# Reading an antibody interface on biotin carboxyl carrier protein

The binder covers a protruding hairpin and its neighbouring loops on the biotin carboxyl carrier protein of acetyl-CoA carboxylase, from Pseudomonadota. It is an antibody Fv, with VH and VL each numbered sequentially along the chain. Plausible as they may look, all structures and binding effects here are computed, not measured.

Target: MSPLPGTFYRKPSPDSENFKNDGDSVEIDDVVGLAEVMKSFHEIKSTVSGGKIQFLIEDGDAIMPGQVIAEVE

Starting design: VH: QVQLVESGGVVVQPGGSLRLSCAASGFTFSDASMHWVRQAPGKGLEWVSLISQSGAMKHYSDSVKGRFTISRDNSKNSLYLQMNSLRTEDTALYYCAKDYLSIYDGSFIDAWGQGTLVTVSS VL: QSVLTQPPSASGTPGQRVTISCSGSSAIIDEYGINWYQHLPGTAPKLLIYSDNKRASGVPDRFSGSKSGTSASLAISGLQSEDEADYYCAATGDYGRKVFGGGTKLTVL

This is the structural model for those sequences.
Amino acid sequence: MSPLPGTFYRKPSPDSENFKNDGDSVEIDDVVGLAEVMKSFHEIKSTVSGGKIQFLIEDGDAIMPGQVIAEVE
Amino acid sequence: QVQLVESGGVVVQPGGSLRLSCAASGFTFSDASMHWVRQAPGKGLEWVSLISQSGAMKHYSDSVKGRFTISRDNSKNSLYLQMNSLRTEDTALYYCAKDYLSIYDGSFIDAWGQGTLVTVSS
Amino acid sequence: QSVLTQPPSASGTPGQRVTISCSGSSAIIDEYGINWYQHLPGTAPKLLIYSDNKRASGVPDRFSGSKSGTSASLAISGLQSEDEADYYCAATGDYGRKVFGGGTKLTVL
């Protein structure tokens, strides 16, 4: 779930790789994306360990607090 | 109170390397994005680099990209700048700077160190 | 060269009001928050104004910020001799990158 509203980014810059790709393993505190609000850029971190991440939204999509942005299986 | 103390500035020759350090205190270091900003003699402030809270995102000005590397060690409340392939135009006072991140007020530098002087001279 | 343009100098006499402009593209000025810094050489820069018009803690209310169109302004009313310093406008861009104006040296006559 996203803790912040704003615009979601899957990567640290337009020309870089995603922080995580679909099917990647995650651990607690792994950065999975960025939330941008008023040009402030906030890391979005995994709250769970183990399992593989599957994103439900695209890079550049708008997000709301509590919105599920990815699932971990 | 927020304190940022830079160190490591010395005289080096062109082509040389140097690592700057910044010791941070008075705030939760791991919650802040951090910056390096420099001022060449007789010139204005020039943004050099940023690093996100965990270090997962790093950005550089075009003037230093490929030569400088920003890093942080959150367990030591420390920010670093590794400077390689130094040029005379890199001569400047280098400031460590703290970003304030707010969903309400945006992002801006709200605290600076006193700077550490790097002189690149043959 | 800077994407934010300031006059290189400004001057005033004690008690007067002086303004320092900061020009840029409409994309920068309209969409980015403009911040202002006071810099006395030999010291750390000091935040005066953030988010266009909000004063940082401890900054006297004779300092004010505004913006319109392609320009932002720092106004200093009741000018004092200790206001003699360099002044920089700045903006935060994509991914938190910063842009600084070229700076304005304010002389108090």

The target's hairpin turns at Met38 and Lys39, then continues as a strand through Ser40, Phe41, His42 and Glu43. A loop from Pro12 to Pro14 lies alongside. Initially, VH CDR-H2 meets Glu43 and Pro12, CDR-H3 meets Val37, Ser40 and His42, and VL reaches Lys39, Phe41 and the proline loop.

Each variant is compared with the parent sequence, meaning the best design up to that point. Binder residues carry a VH or VL label; the others belong to the target.

## VH p.Gln53Asn/p.Ser102His/p.Ile103Thr/p.Tyr104Trp

In the parent, VH Gln53 rests against Glu43, the VH Ser102 backbone hydrogen-bonds to Ser40, VH Ile103 contacts Val37 and His42, and VH Tyr104 grazes Met38. Replacing them together is predicted to be strongly destabilizing for binding.

No reliable complex emerges, so there are no new contacts to inspect. Reshaping consecutive CDR-H3 residues may spoil the loop's fit, but no single substitution can be blamed.

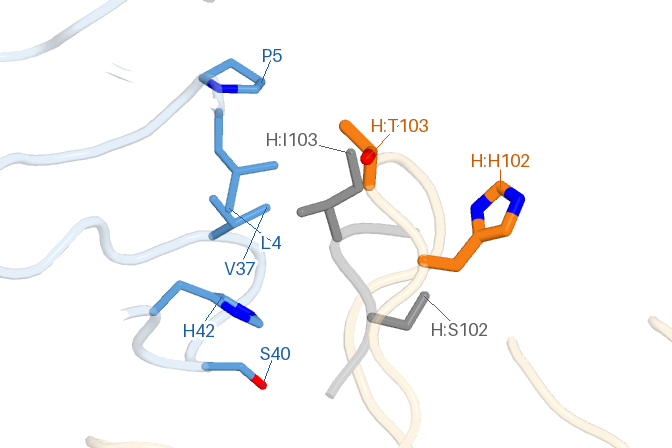
VH p.Ile103Thr and p.Ser102His are shown near Val37, Ser40 and His42, with old side chains in gray, new ones in orange and target residues in blue. Here and below, any dashes link polar atoms that lie close in one sampled model; a bond that most other predictions lack is treated as absent in the text.

## VH p.Ser54Asn/p.Gly55Asn/p.Ser102Ala and VL p.Gly93Arg

VH Ser54 hydrogen-bonds to Glu43 through backbone and side chain, and VH Gly55 lies just beside that glutamate. VH Ser102 bonds to Ser40, while VL Gly93 skims Lys39 and Phe41. With these substitutions, predicted affinity falls sharply.

The binder's placement becomes uncertain. Losing glycines could strain the loops, and arginine could repel Lys39, but this variant cannot separate those possibilities.

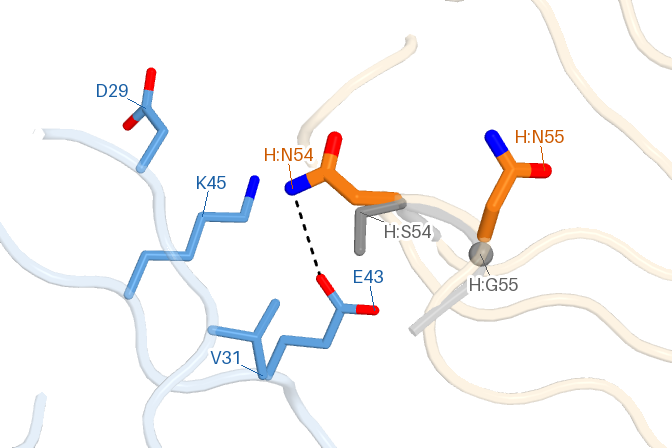
VH p.Ser54Asn and p.Gly55Asn are shown with Asp29, Val31, Glu43 and Lys45.

## VH p.Leu101Tyr

VH Leu101, in CDR-H3, makes only glancing contact with Ser40, Phe41 and His42. Modelled binding with tyrosine here worsens greatly.

No convincing arrangement is found. Light contact need not mean spare room, and an aromatic ring may keep the loop from settling against the strand.

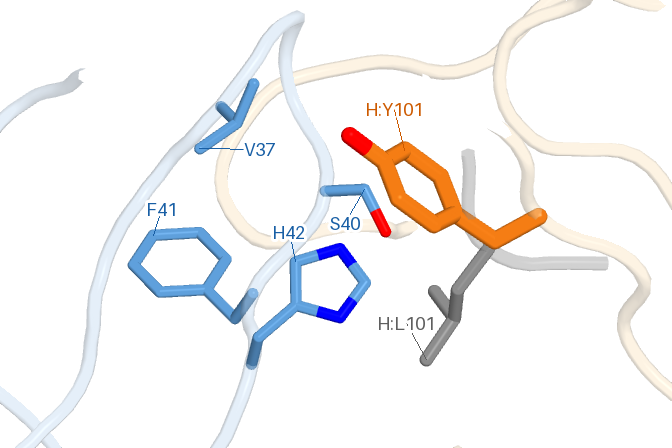
VH p.Leu101Tyr is shown with Val37, Ser40, Phe41 and His42.

## VL p.Gly96Arg

VL Gly96, in CDR-L3, just brushes Phe41. When it becomes arginine, the computed outcome is a steep decline in binding.

The complex is too uncertain to assign contacts. A long, positive side chain may be hard to accommodate here, particularly with Lys39 nearby.

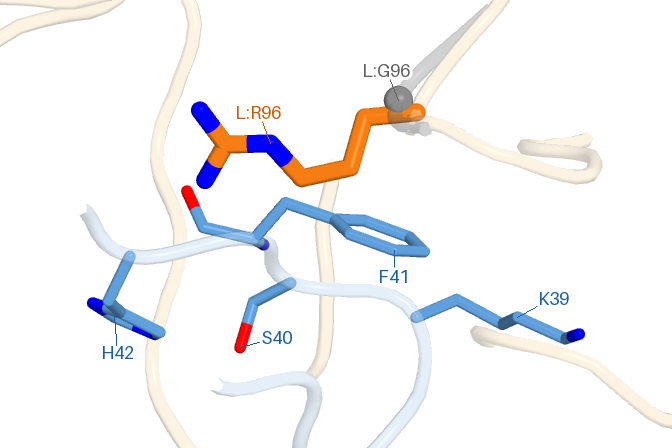
VL p.Gly96Arg is laid onto the earlier design's pose, beside Lys39, Ser40, Phe41 and His42.

## VH p.Ser107Ala

VH Ser107 sits against Ser40, and alanine removes its hydroxyl. This variant is expected to bind about as strongly as the parent, which is retained.

Alanine keeps the Ser40 contact. Elsewhere, VH Leu101 settles against His42 and VL Tyr95 leaves Leu34. The hydroxyl appears to contribute little.

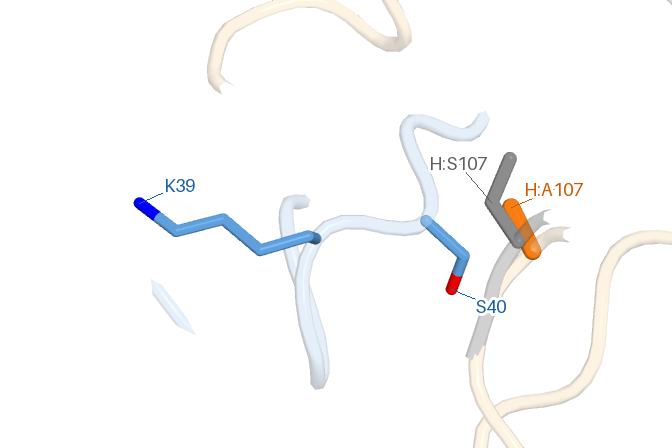
VH p.Ser107Ala is shown with Lys39 and Ser40.

## VH p.Leu101Ile

Isoleucine replaces VH Leu101 at its loose contact with Ser40, Phe41 and His42, keeping the size but moving the branch point. The predicted verdict is severely destabilizing for binding.

No dependable complex forms in the model. Branching next to the backbone restricts its conformations, so shape may matter here even when volume is unchanged.

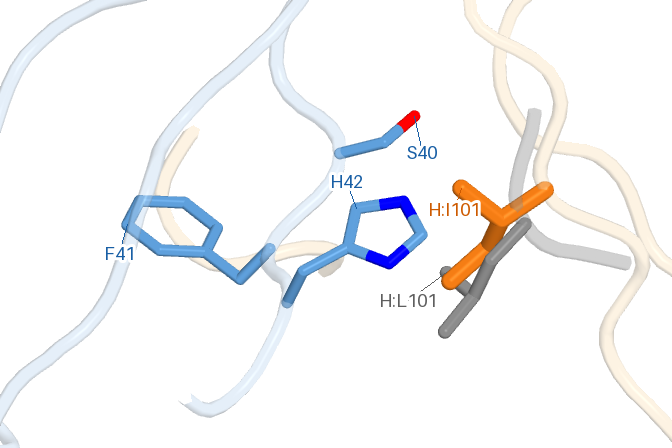
VH p.Leu101Ile is shown with Ser40, Phe41 and His42.

## VH p.Gly106Arg

VH Gly106 lies lightly against Met38 and Ser40 at the hairpin tip. With arginine in its place, modelled affinity drops a long way.

The binder has no well-defined position. The loop may need glycine's flexibility, or it may lack room for a long cation near the turn.

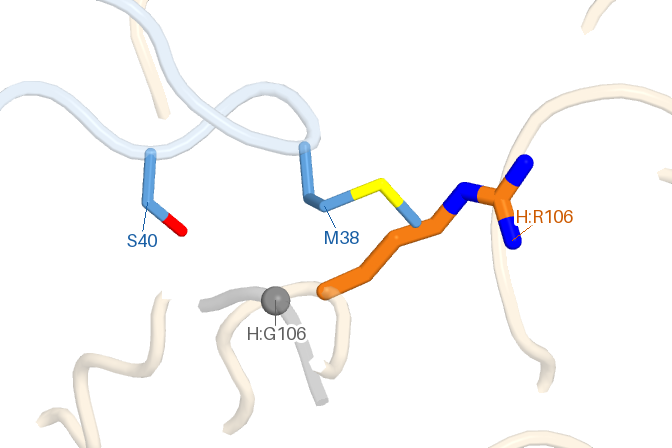
VH p.Gly106Arg is shown with Met38 and Ser40.

## VH p.Leu101Val

Valine offers a shorter hydrophobic side chain where VH Leu101 skims Ser40, Phe41 and His42. Predicted binding worsens markedly.

Again, no trustworthy pose results. Valine shares isoleucine's early branch and tyrosine adds bulk, so all three may obstruct a close approach to the strand.

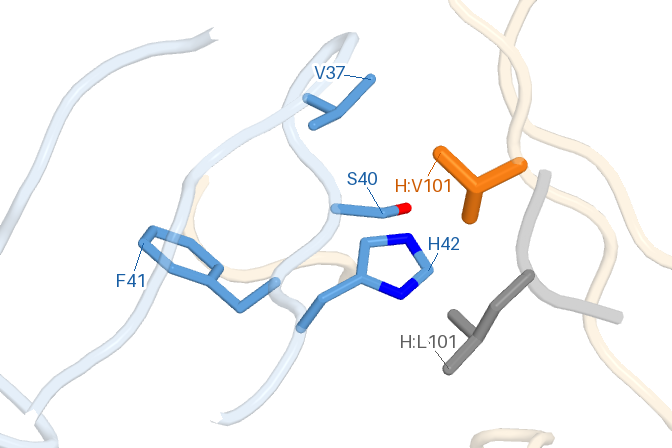
VH p.Leu101Val is shown with Val37, Ser40, Phe41 and His42.

## VH p.Ser52Ile/p.Leu101Gly/p.Ile103Glu and VL p.Gly96Glu

VH Ser52 hydrogen-bonds to Glu43, and VH Ile103 leans on Val37 and His42. VH Leu101 and VL Gly96 both graze Phe41, the leucine also reaching Ser40 and His42. Changing all four brings a large predicted improvement, and this variant becomes the parent sequence.

VH Ile52 lies against Glu43 without the hydrogen bond, VH Gly101 only brushes Ser40, and VH Glu103 keeps the Val37 contact. VL Glu96 fits against Ser40 and Phe41 and hydrogen-bonds to the Phe41 backbone. VH Gln53 also bonds to that backbone, and VH Ala56 gains contact and a backbone hydrogen bond with Glu43. VL Tyr95 loses Pro12 and Leu34.

An exposed strand can offer unpaired backbone groups, and removing the leucine may let polar side chains reach them. The credit, however, belongs to the combination.

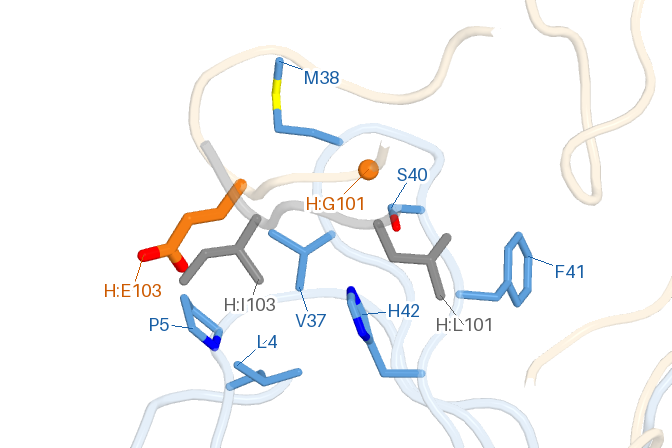
VH p.Ile103Glu and p.Leu101Gly are shown near Val37 and the stretch from Ser40 to His42.

## VL p.Glu96Thr

VL Glu96 contacts Ser40 and Phe41 and bonds to the Phe41 backbone. The threonine variant is predicted to bind less strongly than the parent and is set aside.

Threonine bonds to the Lys39 backbone instead. VH Ser107 gains a backbone-to-backbone bond with Met38 and VL Thr92 meets Lys39, while VH Glu103 leaves Val37. This isolated substitution suggests that glutamate's reach to Phe41 is worth more than the new contacts at the tip.

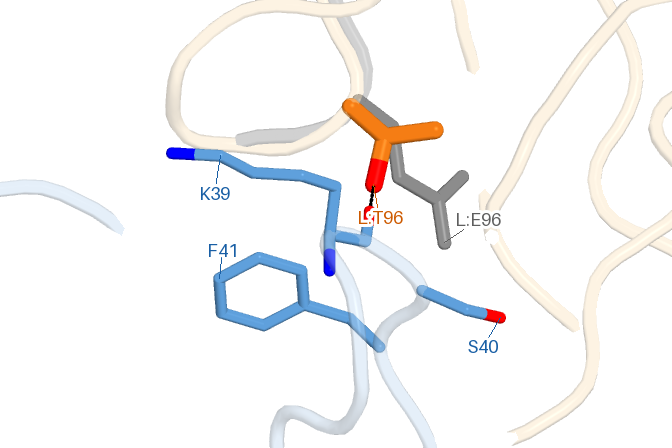
VL p.Glu96Thr is shown with Lys39, Ser40 and Phe41.

## VH p.His59Lys

VH His59, in CDR-H2, hydrogen-bonds to the Pro12 backbone and touches Ser13. Lysine is computed to be stabilizing for binding, and it is carried forward.

It keeps the Pro12 bond but loses Ser13. Across the interface, the salt bridge to Lys39 passes from VL Asp94 to VL Asp30, VL Tyr32 meets Met38, and the VL Thr92 backbone bonds to Lys39. A flexible hydrogen-bond donor may hold Pro12 while letting VL sit better around the tip.

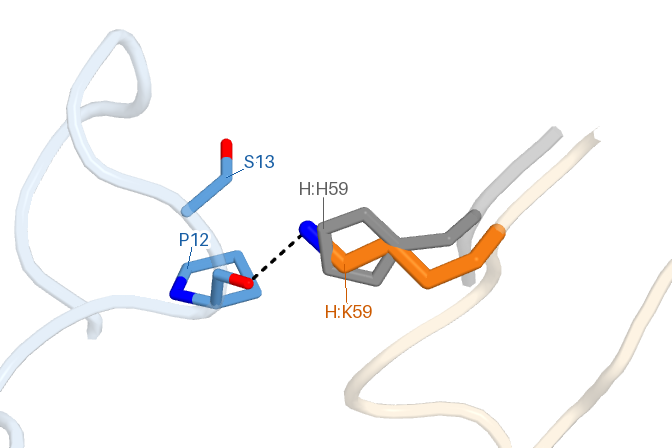
VH p.His59Lys is shown with Pro12 and Ser13.

## VH p.Ser102Asp/p.Ser107Asp and VL p.Gly93Ala/p.Glu96Gly

VH Ser102 now only grazes Val37, Met38 and Ser40, while VH Ser107 contacts Ser40. VL Gly93 skims Lys39, and VL Glu96 holds Ser40 and Phe41. With all four replaced, expected affinity falls steeply.

VH Asp107 touches Lys39 and bonds to Ser40, but VH Asp102, VL Ala93 and VL Gly96 make only faint contacts. The VL Glu96 bond to Phe41 disappears, as do the VL Thr92 bond to Lys39 and the VH Glu103 contact with Val37. The salt bridge returns from VL Asp30 to VL Asp94. Given the threonine result, losing the glutamate probably explains part of the decline.

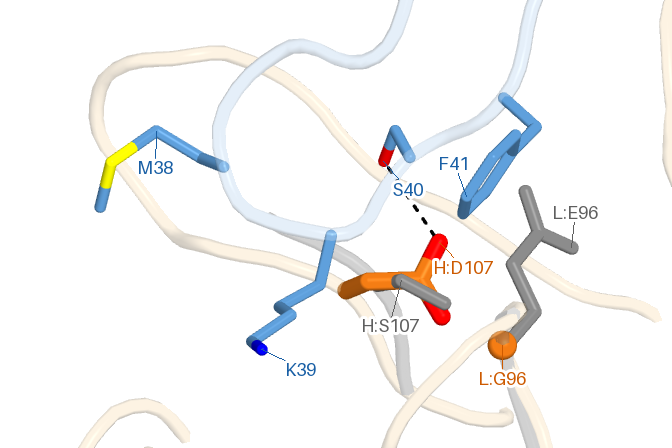
VH p.Ser107Asp and VL p.Glu96Gly are shown with Met38, Lys39, Ser40 and Phe41.

## VH p.Tyr100His

VH Tyr100, in CDR-H3, has no consistent contact with the target. Predicted binding with histidine improves, and the substitution joins the parent sequence.

Histidine makes no lasting contact either, so the contacts do not explain the gain. An indirect effect on loop shape is possible.

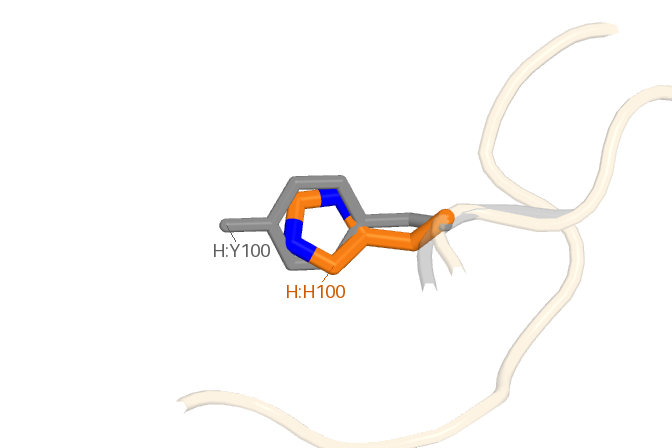
VH p.Tyr100His is shown, with no target residue close enough to draw.

## VH p.Gln53Leu/p.Gly55Leu/p.Asp105Leu and VL p.Gly93Asn

VH Gln53 bonds to the Phe41 backbone and touches Glu43, to which the VH Gly55 backbone also bonds. VH Asp105 brushes Met38, and VL Gly93 brushes Lys39. The modelled outcome of replacing them is a major decline in binding.

No credible complex is obtained. Leucine cannot reproduce glutamine's side-chain hydrogen bond, and the lost glycines may alter the loops, though the individual effects remain unresolved.

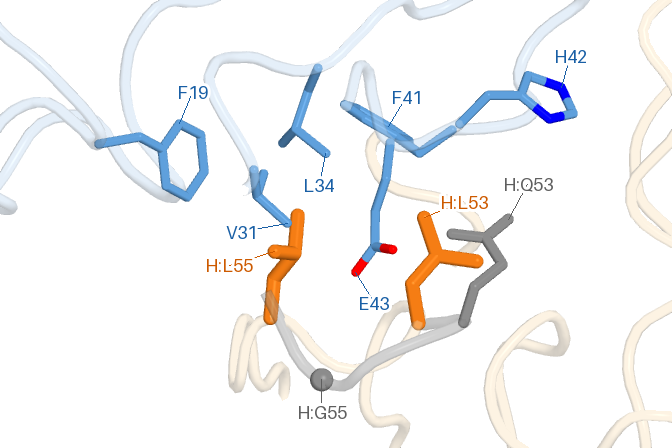
VH p.Gln53Leu and p.Gly55Leu are shown near Phe19, Val31, Phe41 and Glu43.

## VH p.Gly106Lys

Lysine replaces VH Gly106, which still just skirts Met38 and Ser40. This variant is expected to bind less strongly than the parent.

The lysine lies against Met38, and the VH Gly101 backbone bonds to His42. VH Tyr104 meets Val37 and His42, while VH Glu103 loses Val37. Together with the arginine result, this suggests that a long cation here pushes CDR-H3 into a less favorable shape, despite the added contacts.

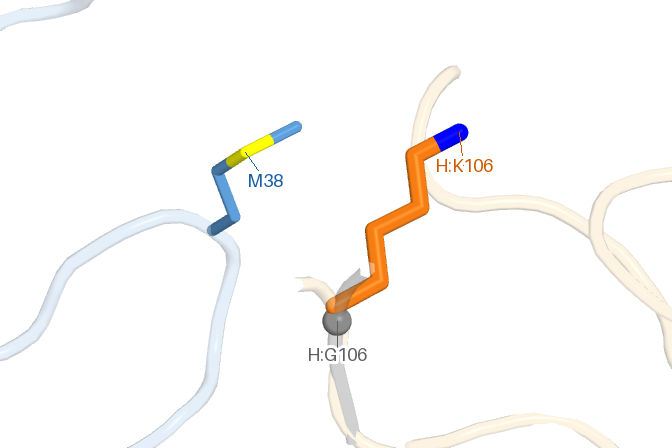
VH p.Gly106Lys is shown with Met38.

## VH p.Ser107Ala in the updated parent

VH Ser107 now touches both Lys39 and Ser40. In this setting, alanine is predicted to be neutral for binding, and serine stays.

Alanine contacts only Ser40, while VH Glu103 gains His42. In both backgrounds, a small side chain seems sufficient.

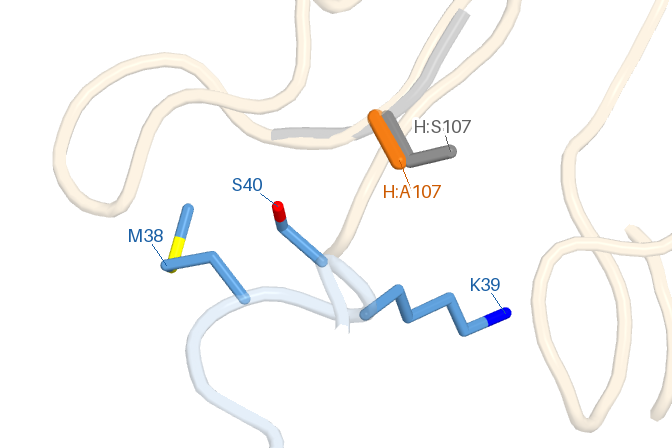
VH p.Ser107Ala is shown with Met38, Lys39 and Ser40.

## VL p.Ile34Val

VL Ile34, in CDR-L1, makes no persistent target contact. When it is shortened to valine, computed affinity holds steady, and the parent is kept.

Valine also stays clear of the target, and this conservative change probably leaves the loop much as it was.

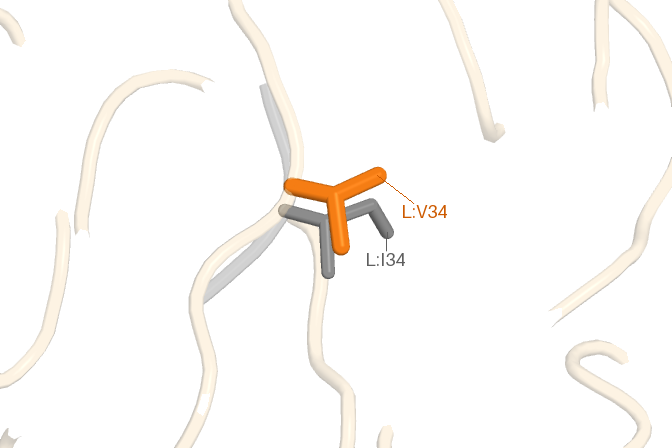
VL p.Ile34Val is shown, with no target residue within drawing range.

## VH p.Ser54Phe

VH Ser54 hydrogen-bonds to Glu43 through its backbone and hydroxyl. Predicted binding with phenylalanine holds, so the parent is unchanged.

The backbone bond survives, and the ring rests against Glu43 and Lys45. VH Ile52 gains Phe41, and VH Gln53 bonds to His42. These contacts may offset the lost hydroxyl.

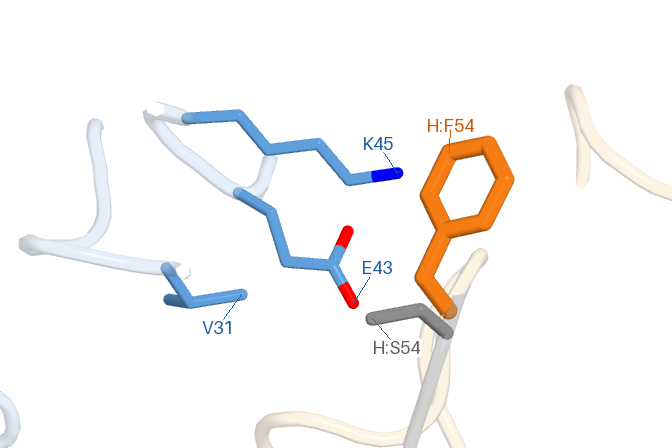
VH p.Ser54Phe is shown with Val31, Glu43 and Lys45.

## The resulting design

The best design carries VH p.Ser52Ile/p.His59Lys/p.Tyr100His/p.Leu101Gly/p.Ile103Glu and VL p.Gly96Glu. It is predicted to bind far better than the starting design, with a confidently modelled interface.

Final design: VH: QVQLVESGGVVVQPGGSLRLSCAASGFTFSDASMHWVRQAPGKGLEWVSLIIQSGAMKKYSDSVKGRFTISRDNSKNSLYLQMNSLRTEDTALYYCAKDHGSEYDGSFIDAWGQGTLVTVSS VL: QSVLTQPPSASGTPGQRVTISCSGSSAIIDEYGINWYQHLPGTAPKLLIYSDNKRASGVPDRFSGSKSGTSASLAISGLQSEDEADYYCAATGDYERKVFGGGTKLTVL

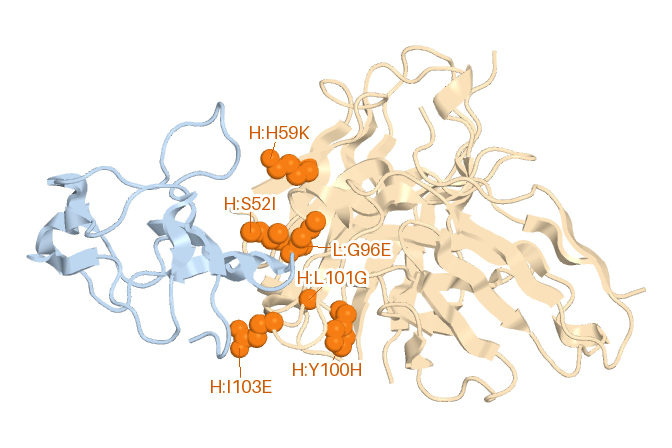
The whole final complex is shown with the target in pale blue, the binder in pale orange and side chains that differ from the start as orange spheres.

## What this target wants from a binder

The predictions favor polar side chains long enough to reach the Phe41 backbone. VL Glu96 has the clearest support, and VH Gln53 makes a similar bond. Glu43 is held largely by the backbone of VH Ser54, Gly55 and Ala56, with VH Ile52 alongside. At Pro12, the preferred donor is VH Lys59.

Around the tip, the favored design gives Lys39 an acidic partner, VL Asp30, and a backbone bond from VL Thr92, while VL Tyr32 covers Met38 and Lys39. Nonpolar contact comes from VH Met57 at Pro12, Leu34 and Phe41, from VH Ala56 at Phe19 and Val31, and from VL Tyr95 at Pro14 and Phe41. VH Glu103 lies against Ser2, Pro3 and Val37.

In CDR-H3, the models favor glycine at VH 106, serine or alanine at VH 107 and, for unexplained reasons, histidine at VH 100. Glycine at VH 101 is supported only in combination. They disfavor tyrosine, isoleucine or valine at VH 101, long cations at VH 106, and arginine or threonine at VL 96. On this surface, extra contacts alone do not bring stronger predicted binding, so check what each substitution displaces.